Biochemist: The target is a bacterial copper-binding protein: MLNRRQFILALAAGGYALPLWAETSARSIHQIEIKDFAFKPSRIEVRAGEIVEWVNRDFAPHTATANDNSWDTGMLANNAVGHLVMTHPGTLAYHCTFHPDMKGVVTVVG

The starting minibinder is: MSPEERRREIRRLKREYYRLLRQFYATQADLQAYAGGRGAGARRVRRADREGLRKYRARLRSLREEIRDLEA

Backbone model:
């Protein structure tokens, strides 16, 4: 039984053209769990081009929204997943728009 | 289950209960804050809050029953 990563690699080995999401899925994905009205971890460092994935484990809905409004996952209901490809180096604070005291920081390096 | 294990489990369940209770009240406040909002976006947020409240109430009830059973 192949997991999703093994399945994607098998398709590439067979000479099939991969869709963009499959190429993106081959990069590092940095998971942030939203639980207990907090981003866990609250601070992460990623490289430009890598993916940040938020998974909401609270029953309450949340967002991850850049403080400068340059990006927003939108509402994430219980167990919903949001993704963002980090393209611009820098450090950017973010928050939940429903719960402004819920804060996080993403640092994107080169 | 030893008496010490039972007491420890009761304390764990009570901590979880009060953590979820705080989350329940925060979600209730969110629903109230969006009560006058219009449009599909606001309706989606209110629906998610109501669904969350139902899940919190169910879990809180379950925890109360579990604590009661261990204390009996």

Structural biologist: All structures and outcomes here are computed predictions, and none is confirmed by experiment.

Biochemist: What happens with D30N, V45L and G52M in the binder?

Structural biologist: D30 hydrogen-bonds to target H99, V45 rests against target F98, and G52 grazes target F59. The variant is predicted to bind far more weakly. It has no reliable placement, so crowding by the larger side chains is only a guess.

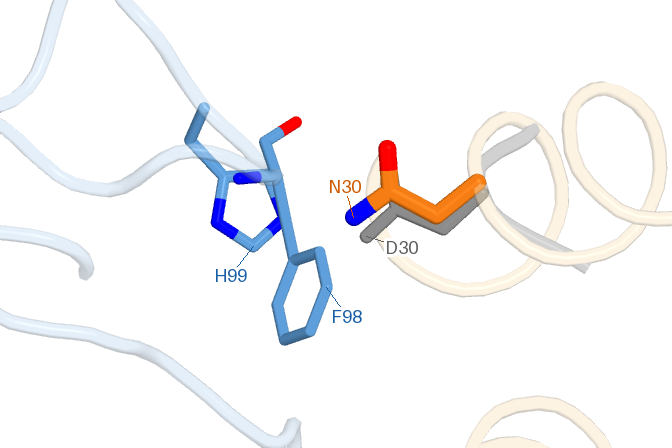
D30N is overlaid on the parent's pose, with the old side chain gray, the new one orange, and target F98 and H99 blue. These views use one predicted model apiece and draw its polar contacts as dashes; the discussion ignores those that don't recur across predictions.

Biochemist: And D30L alone?

Structural biologist: This removes the aspartate that bonds to target H99. The variant is predicted to bind far more tightly and becomes the parent. L30 lies against target F98, while binder D49 eases off target P61. Leucine probably suits that aromatic surface better than a carboxylate, which is costly to strip of water.

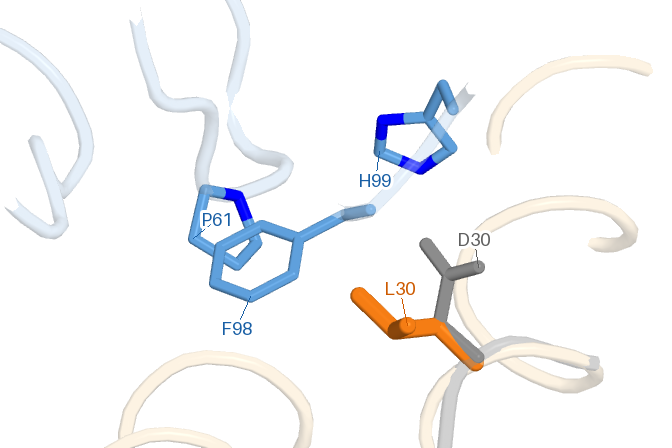
D30L is shown with target P61, F98 and H99.

Biochemist: What about R19S, R44P and V45F?

Structural biologist: R19 forms a salt bridge with target D36, R44 brushes target M75, and V45 contacts target F98. Together the changes are predicted to be very harmful. No convincing complex emerges; a missing charge pair, proline in a helix or an oversized ring could each contribute.

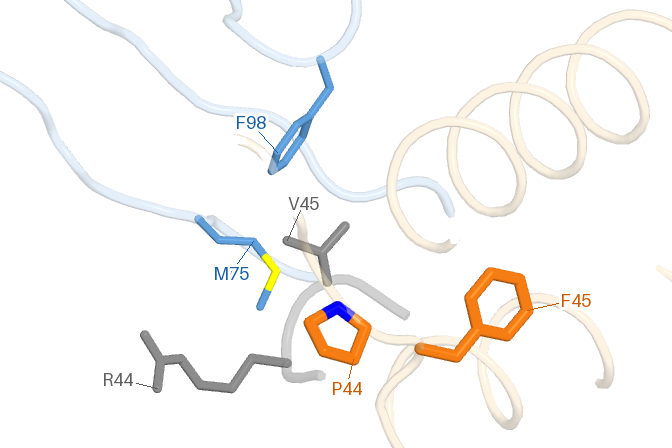
V45F and R44P are overlaid on the parent's pose beside target M75 and F98.

Biochemist: What does R59W do?

Structural biologist: Binder R59, on the second helix, just reaches target F59. With tryptophan, the design is predicted to bind far more weakly. Its placement is uncertain, and losing so light a contact hardly explains that. The rigid indole may fit poorly.

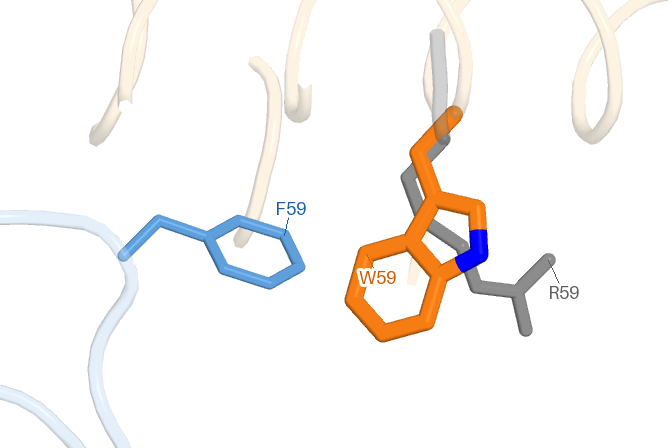
R59W is overlaid on the parent's pose near target F59.

Biochemist: How do T27S, G52E and K55N fare?

Structural biologist: T27 contacts target A60, G52 lies near target F59, and K55 leans on that ring while hydrogen-bonding to target N78. The set is predicted to be very harmful, leaving no dependable pose. Glutamate may put charge against a nonpolar patch, and asparagine may fall short of N78.

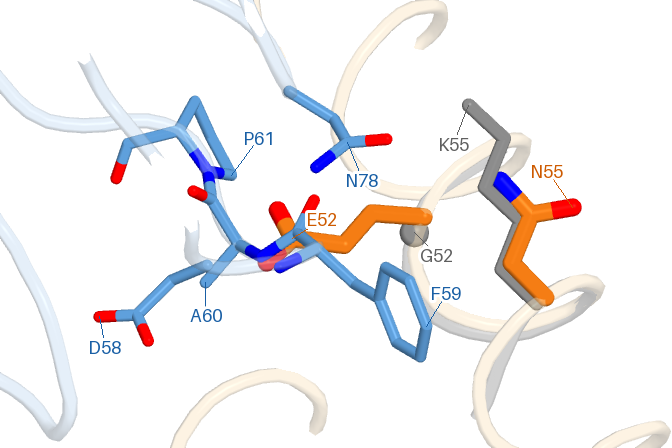
K55N and G52E are overlaid on the parent's pose near target F59, P61 and N78.

Biochemist: And Q23V, K55R and R59Q?

Structural biologist: Q23 hydrogen-bonds to target D36 and touches target F37. K55 bonds to target N78, and both it and R59 border target F59. This variant is predicted to bind much more weakly. Without a trustworthy arrangement, the contacts cannot say which change matters.

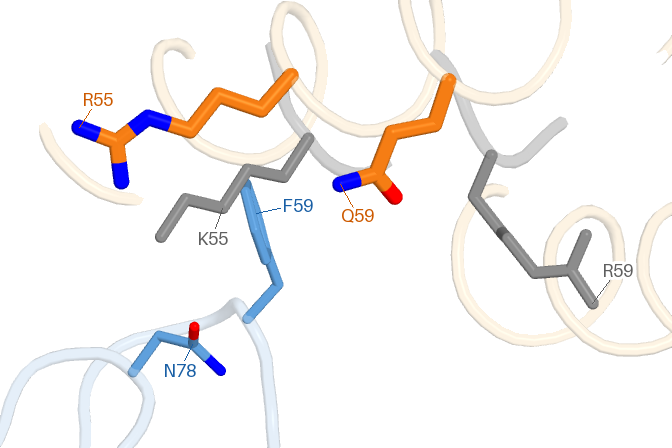
K55R and R59Q appear with target F59 and N78.

Biochemist: What if K55R comes with Q23L and Y56R?

Structural biologist: Besides those Q23 and K55 contacts, this involves Y56, which covers target F59 and A60 and hydrogen-bonds to the A60 backbone. The combination is predicted to be very harmful, and the docking is unresolved. Arginine probably cannot reproduce tyrosine's fit, though that change is not isolated.

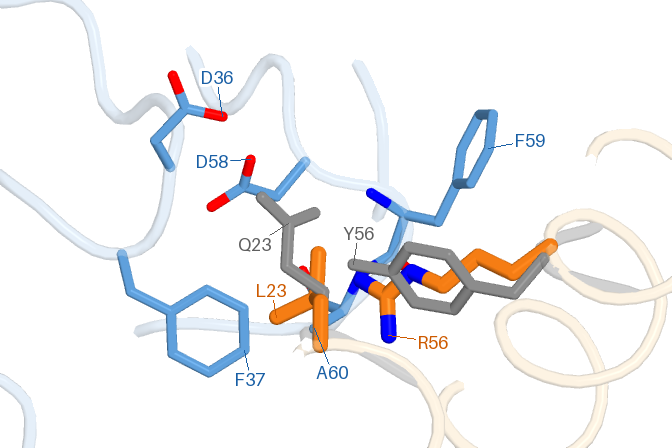
Y56R and Q23L are overlaid on the parent's pose near target D36, F37, F59 and A60.

Biochemist: What comes of A26T, L30F and R44V?

Structural biologist: A26 meets target F37, L30 meets target F98, and R44 skims target M75. The variant is predicted to bind far more weakly. Each new residue contacts the same partner, but binder T27 loses target A60 and binder Y34 loses F98. Extra bulk may push the first helix away.

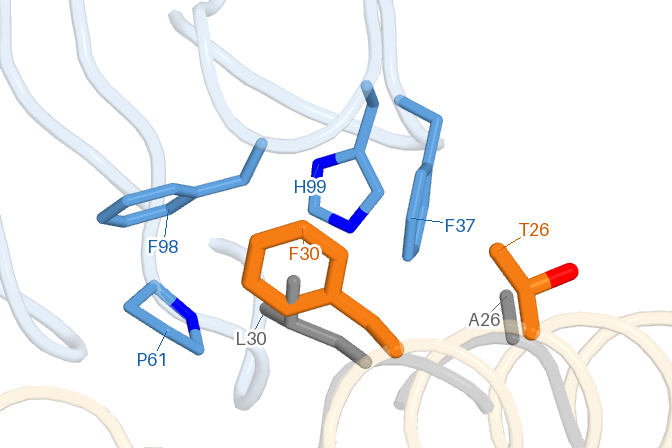
L30F and A26T are shown with target F37, P61, F98 and H99.

Biochemist: How about A26D with G52A?

Structural biologist: A26 sits against target F37, while G52 scarcely reaches target F59. The pair is predicted to be helpful, and both enter the parent. D26 keeps the F37 contact and A52 now rests on F59, although binder T27 loses its packing against target A60. Alanine may fill a small gap and steady the helix, but either change could account for the gain.

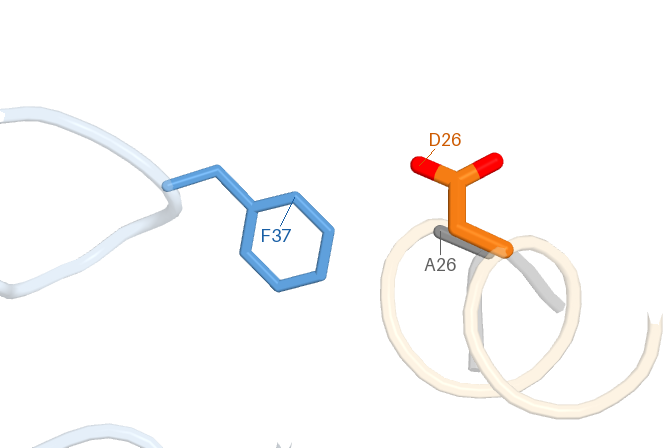
A26D is shown beside target F37.

Biochemist: And G36N, A40R and R47A?

Structural biologist: G36 is in the binder's loop and the others are on its second helix, none in lasting contact with the target. The changes are predicted to be harmless but bring no gain, so the parent stays. The replacements also make no steady contact, which probably explains it.

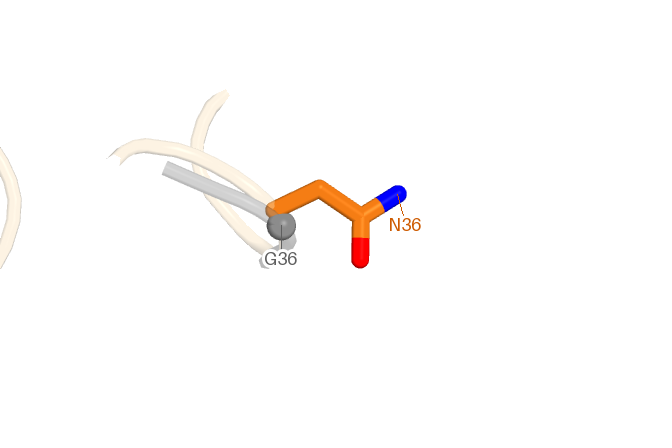
G36N is shown with no target residue close enough to draw.

Biochemist: What do Q23V and Y34L do?

Structural biologist: Q23 engages target D36 and F37, and Y34 lies against target F98. The design is predicted to bind far more weakly and cannot be placed reliably. The shorter side chains may loosen the first helix's hold at both spots.

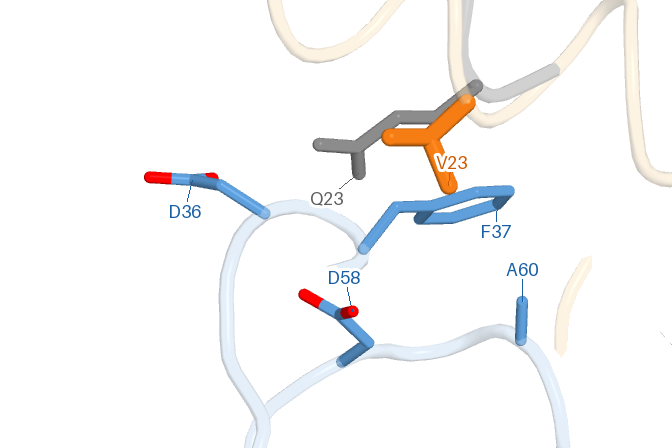
Q23V is overlaid on the parent's pose near target D36, F37, D58 and A60.

Biochemist: What about R44E, D49L and R64K?

Structural biologist: R44 and D49 only brush target M75 and P61, respectively, and R64 has no steady partner. This variant is predicted to bind more tightly and becomes the parent. E44 settles against M75 and L49 against P61. Binder D26 gains a hydrogen bond to target H99, while binder Q23 loses its bond to target D36. Leucine plausibly suits proline's nonpolar ring better than aspartate, though its share of the gain is unknown.

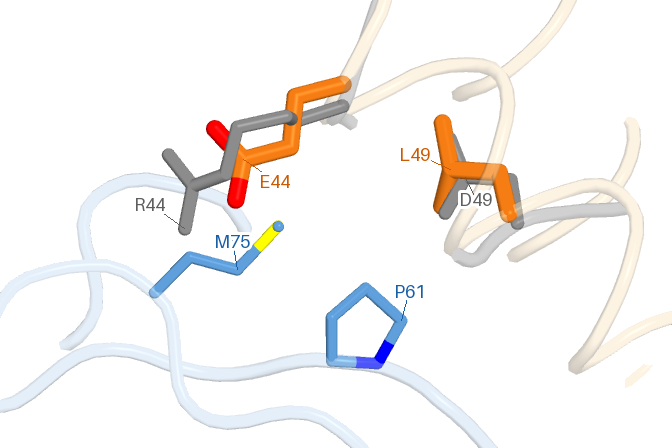
R44E and D49L appear with target P61 and M75.

Biochemist: How do T27I, V45I and K55F compare?

Structural biologist: T27 lightly touches target F37 and A60, V45 contacts target M75 and F98, and K55 spans target F59 and N78. The changes are predicted to be harmful. I27 packs against both its neighbors, but I45 loses M75, F55 lacks the N78 bond, and binder A52 leaves F59. Those losses seem to outweigh the added packing.

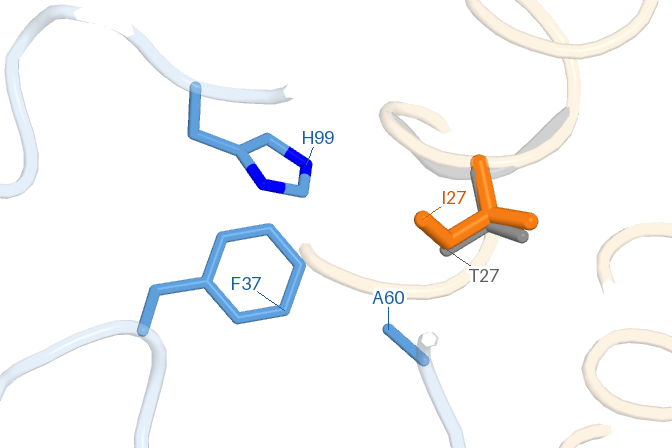
T27I is shown with target F37, A60 and H99.

Biochemist: And D26G, K55E and Y56W?

Structural biologist: The old residues hydrogen-bond to target H99, N78 and the A60 backbone, respectively. The variant is predicted to bind much more weakly, with no well-defined complex. All those bonds may suffer, and glycine could also destabilize the helix.

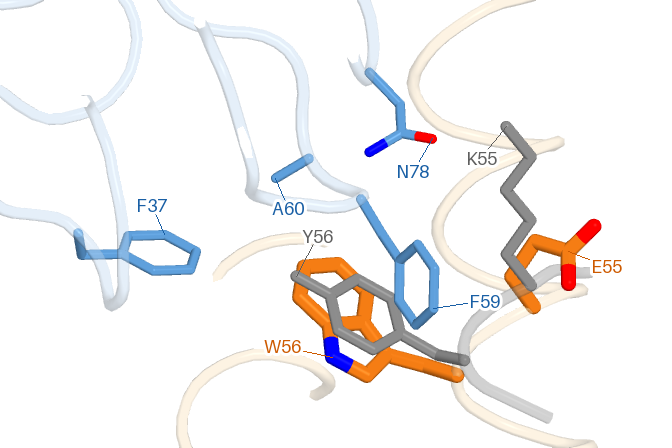
Y56W and K55E appear with target F37, F59, A60 and N78.

Biochemist: What happens with Y34F and A52M?

Structural biologist: Y34 touches target F98, and A52 sits on target F59. This pair is predicted to be very harmful, and no credible pose results. Methionine may overfill alanine's space, though the missing tyrosine hydroxyl could matter too.

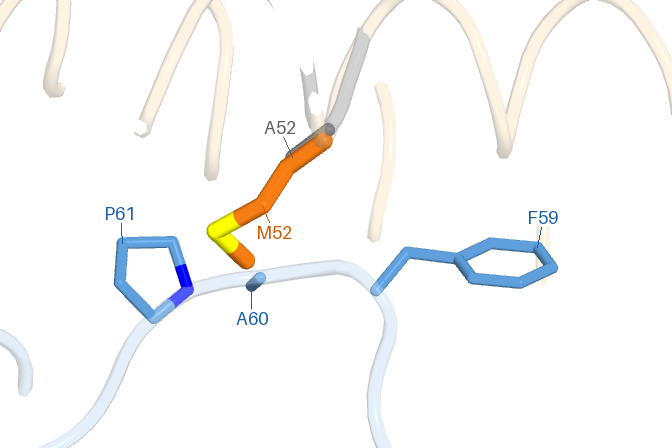
A52M is overlaid on the parent's pose beside target F59, A60 and P61.

Biochemist: What about R59K alone?

Structural biologist: In this parent, binder R59 rests on target F59. The change is predicted to be harmless, with no advantage, and is not kept. Lysine holds that contact, though binder V45 slips off target M75. Either long, flexible, positive side chain seems to serve.

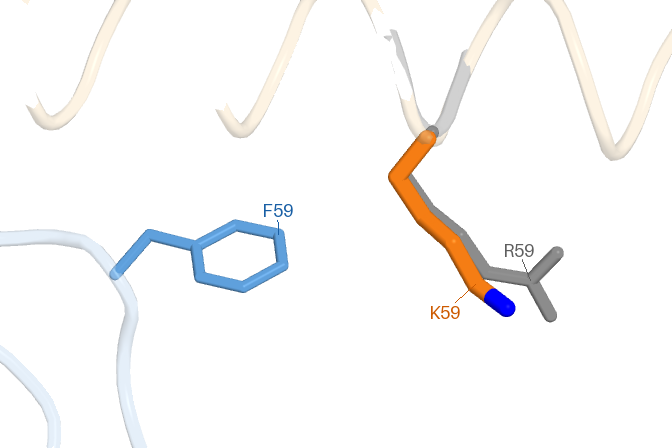
R59K is shown beside target F59.

Biochemist: And K14L, E44R and K55Q?

Structural biologist: K14 has no steady partner, E44 contacts target M75, and K55 engages target F59 and N78. The variant is predicted to bind about as tightly, so the parent stands. L14 stays clear, R44 only grazes M75, and Q55 preserves both the packing and the hydrogen bond. Position 55 apparently needs reach and a polar tip more than charge.

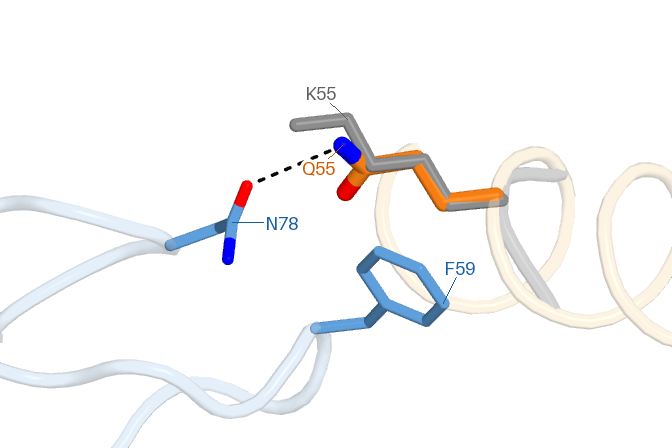
K55Q is shown with target F59 and N78.

Biochemist: What do A52I and Y56F do?

Structural biologist: Both old residues contact target F59, and Y56 also bonds to the backbone of target A60. The design is predicted to bind far more weakly. F56 keeps its packing without that bond, and I52 moves to target P61. Binder L20 and Q23 gain contacts around target D58 and F59, while binder E44 and V45 lose theirs around target M75 and F98. Branched bulk, the missing hydroxyl or both probably shift the binder.

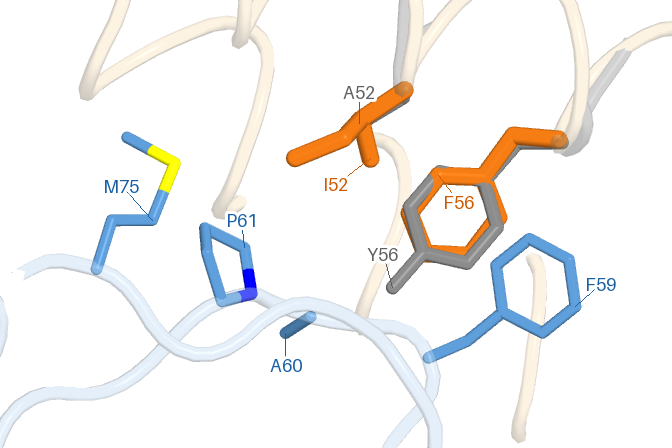
Y56F and A52I appear with target F59, A60, P61 and M75, with the parent overlaid on the variant's pose.

Biochemist: Which design comes out best overall?

Structural biologist: The one carrying A26D, D30L, R44E, D49L, G52A and R64K. It has a confidently modelled interface and is predicted to bind far more tightly than the start: MSPEERRREIRRLKREYYRLLRQFYDTQALLQAYAGGRGAGAREVRRALREALRKYRARLRSLKEEIRDLEA

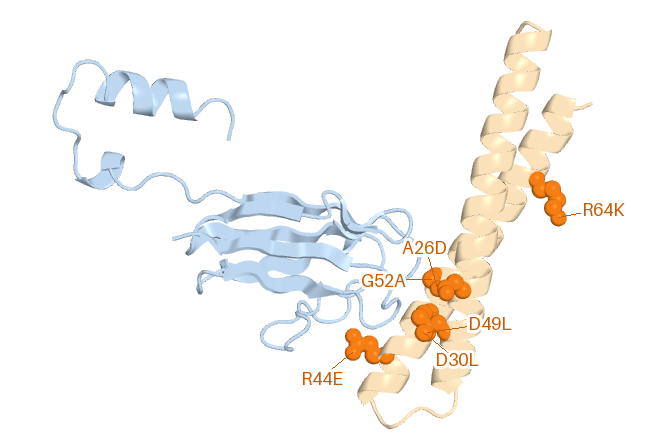
The final complex shows the target in pale blue and the binder in pale orange, with side chains that differ from the start as orange spheres.

Biochemist: So what does this target want from a binder?

Structural biologist: The predictions favor modestly sized nonpolar side chains against the target's loops. The clearest case is binder L30 on target F98, alongside binder Y34 and V45. Binder A48 and L49 cover target P61, binder E44, V45 and A48 meet target M75, and a small A52 fits against target F59, with arginine or lysine at binder position 59.

They also favor residues that combine packing with a hydrogen bond: Y56 to the target's A60 backbone, lysine or glutamine at 55 to target N78, and D26 to target H99, with D26 and Q23 both lying on target F37.

They disfavor tryptophan at binder position 59. Less certainly, because these changes come in groups, they argue against anything larger than alanine at 52, extra bulk at 30 or 45, proline in the second helix, and replacing Q23, Y34 or Y56.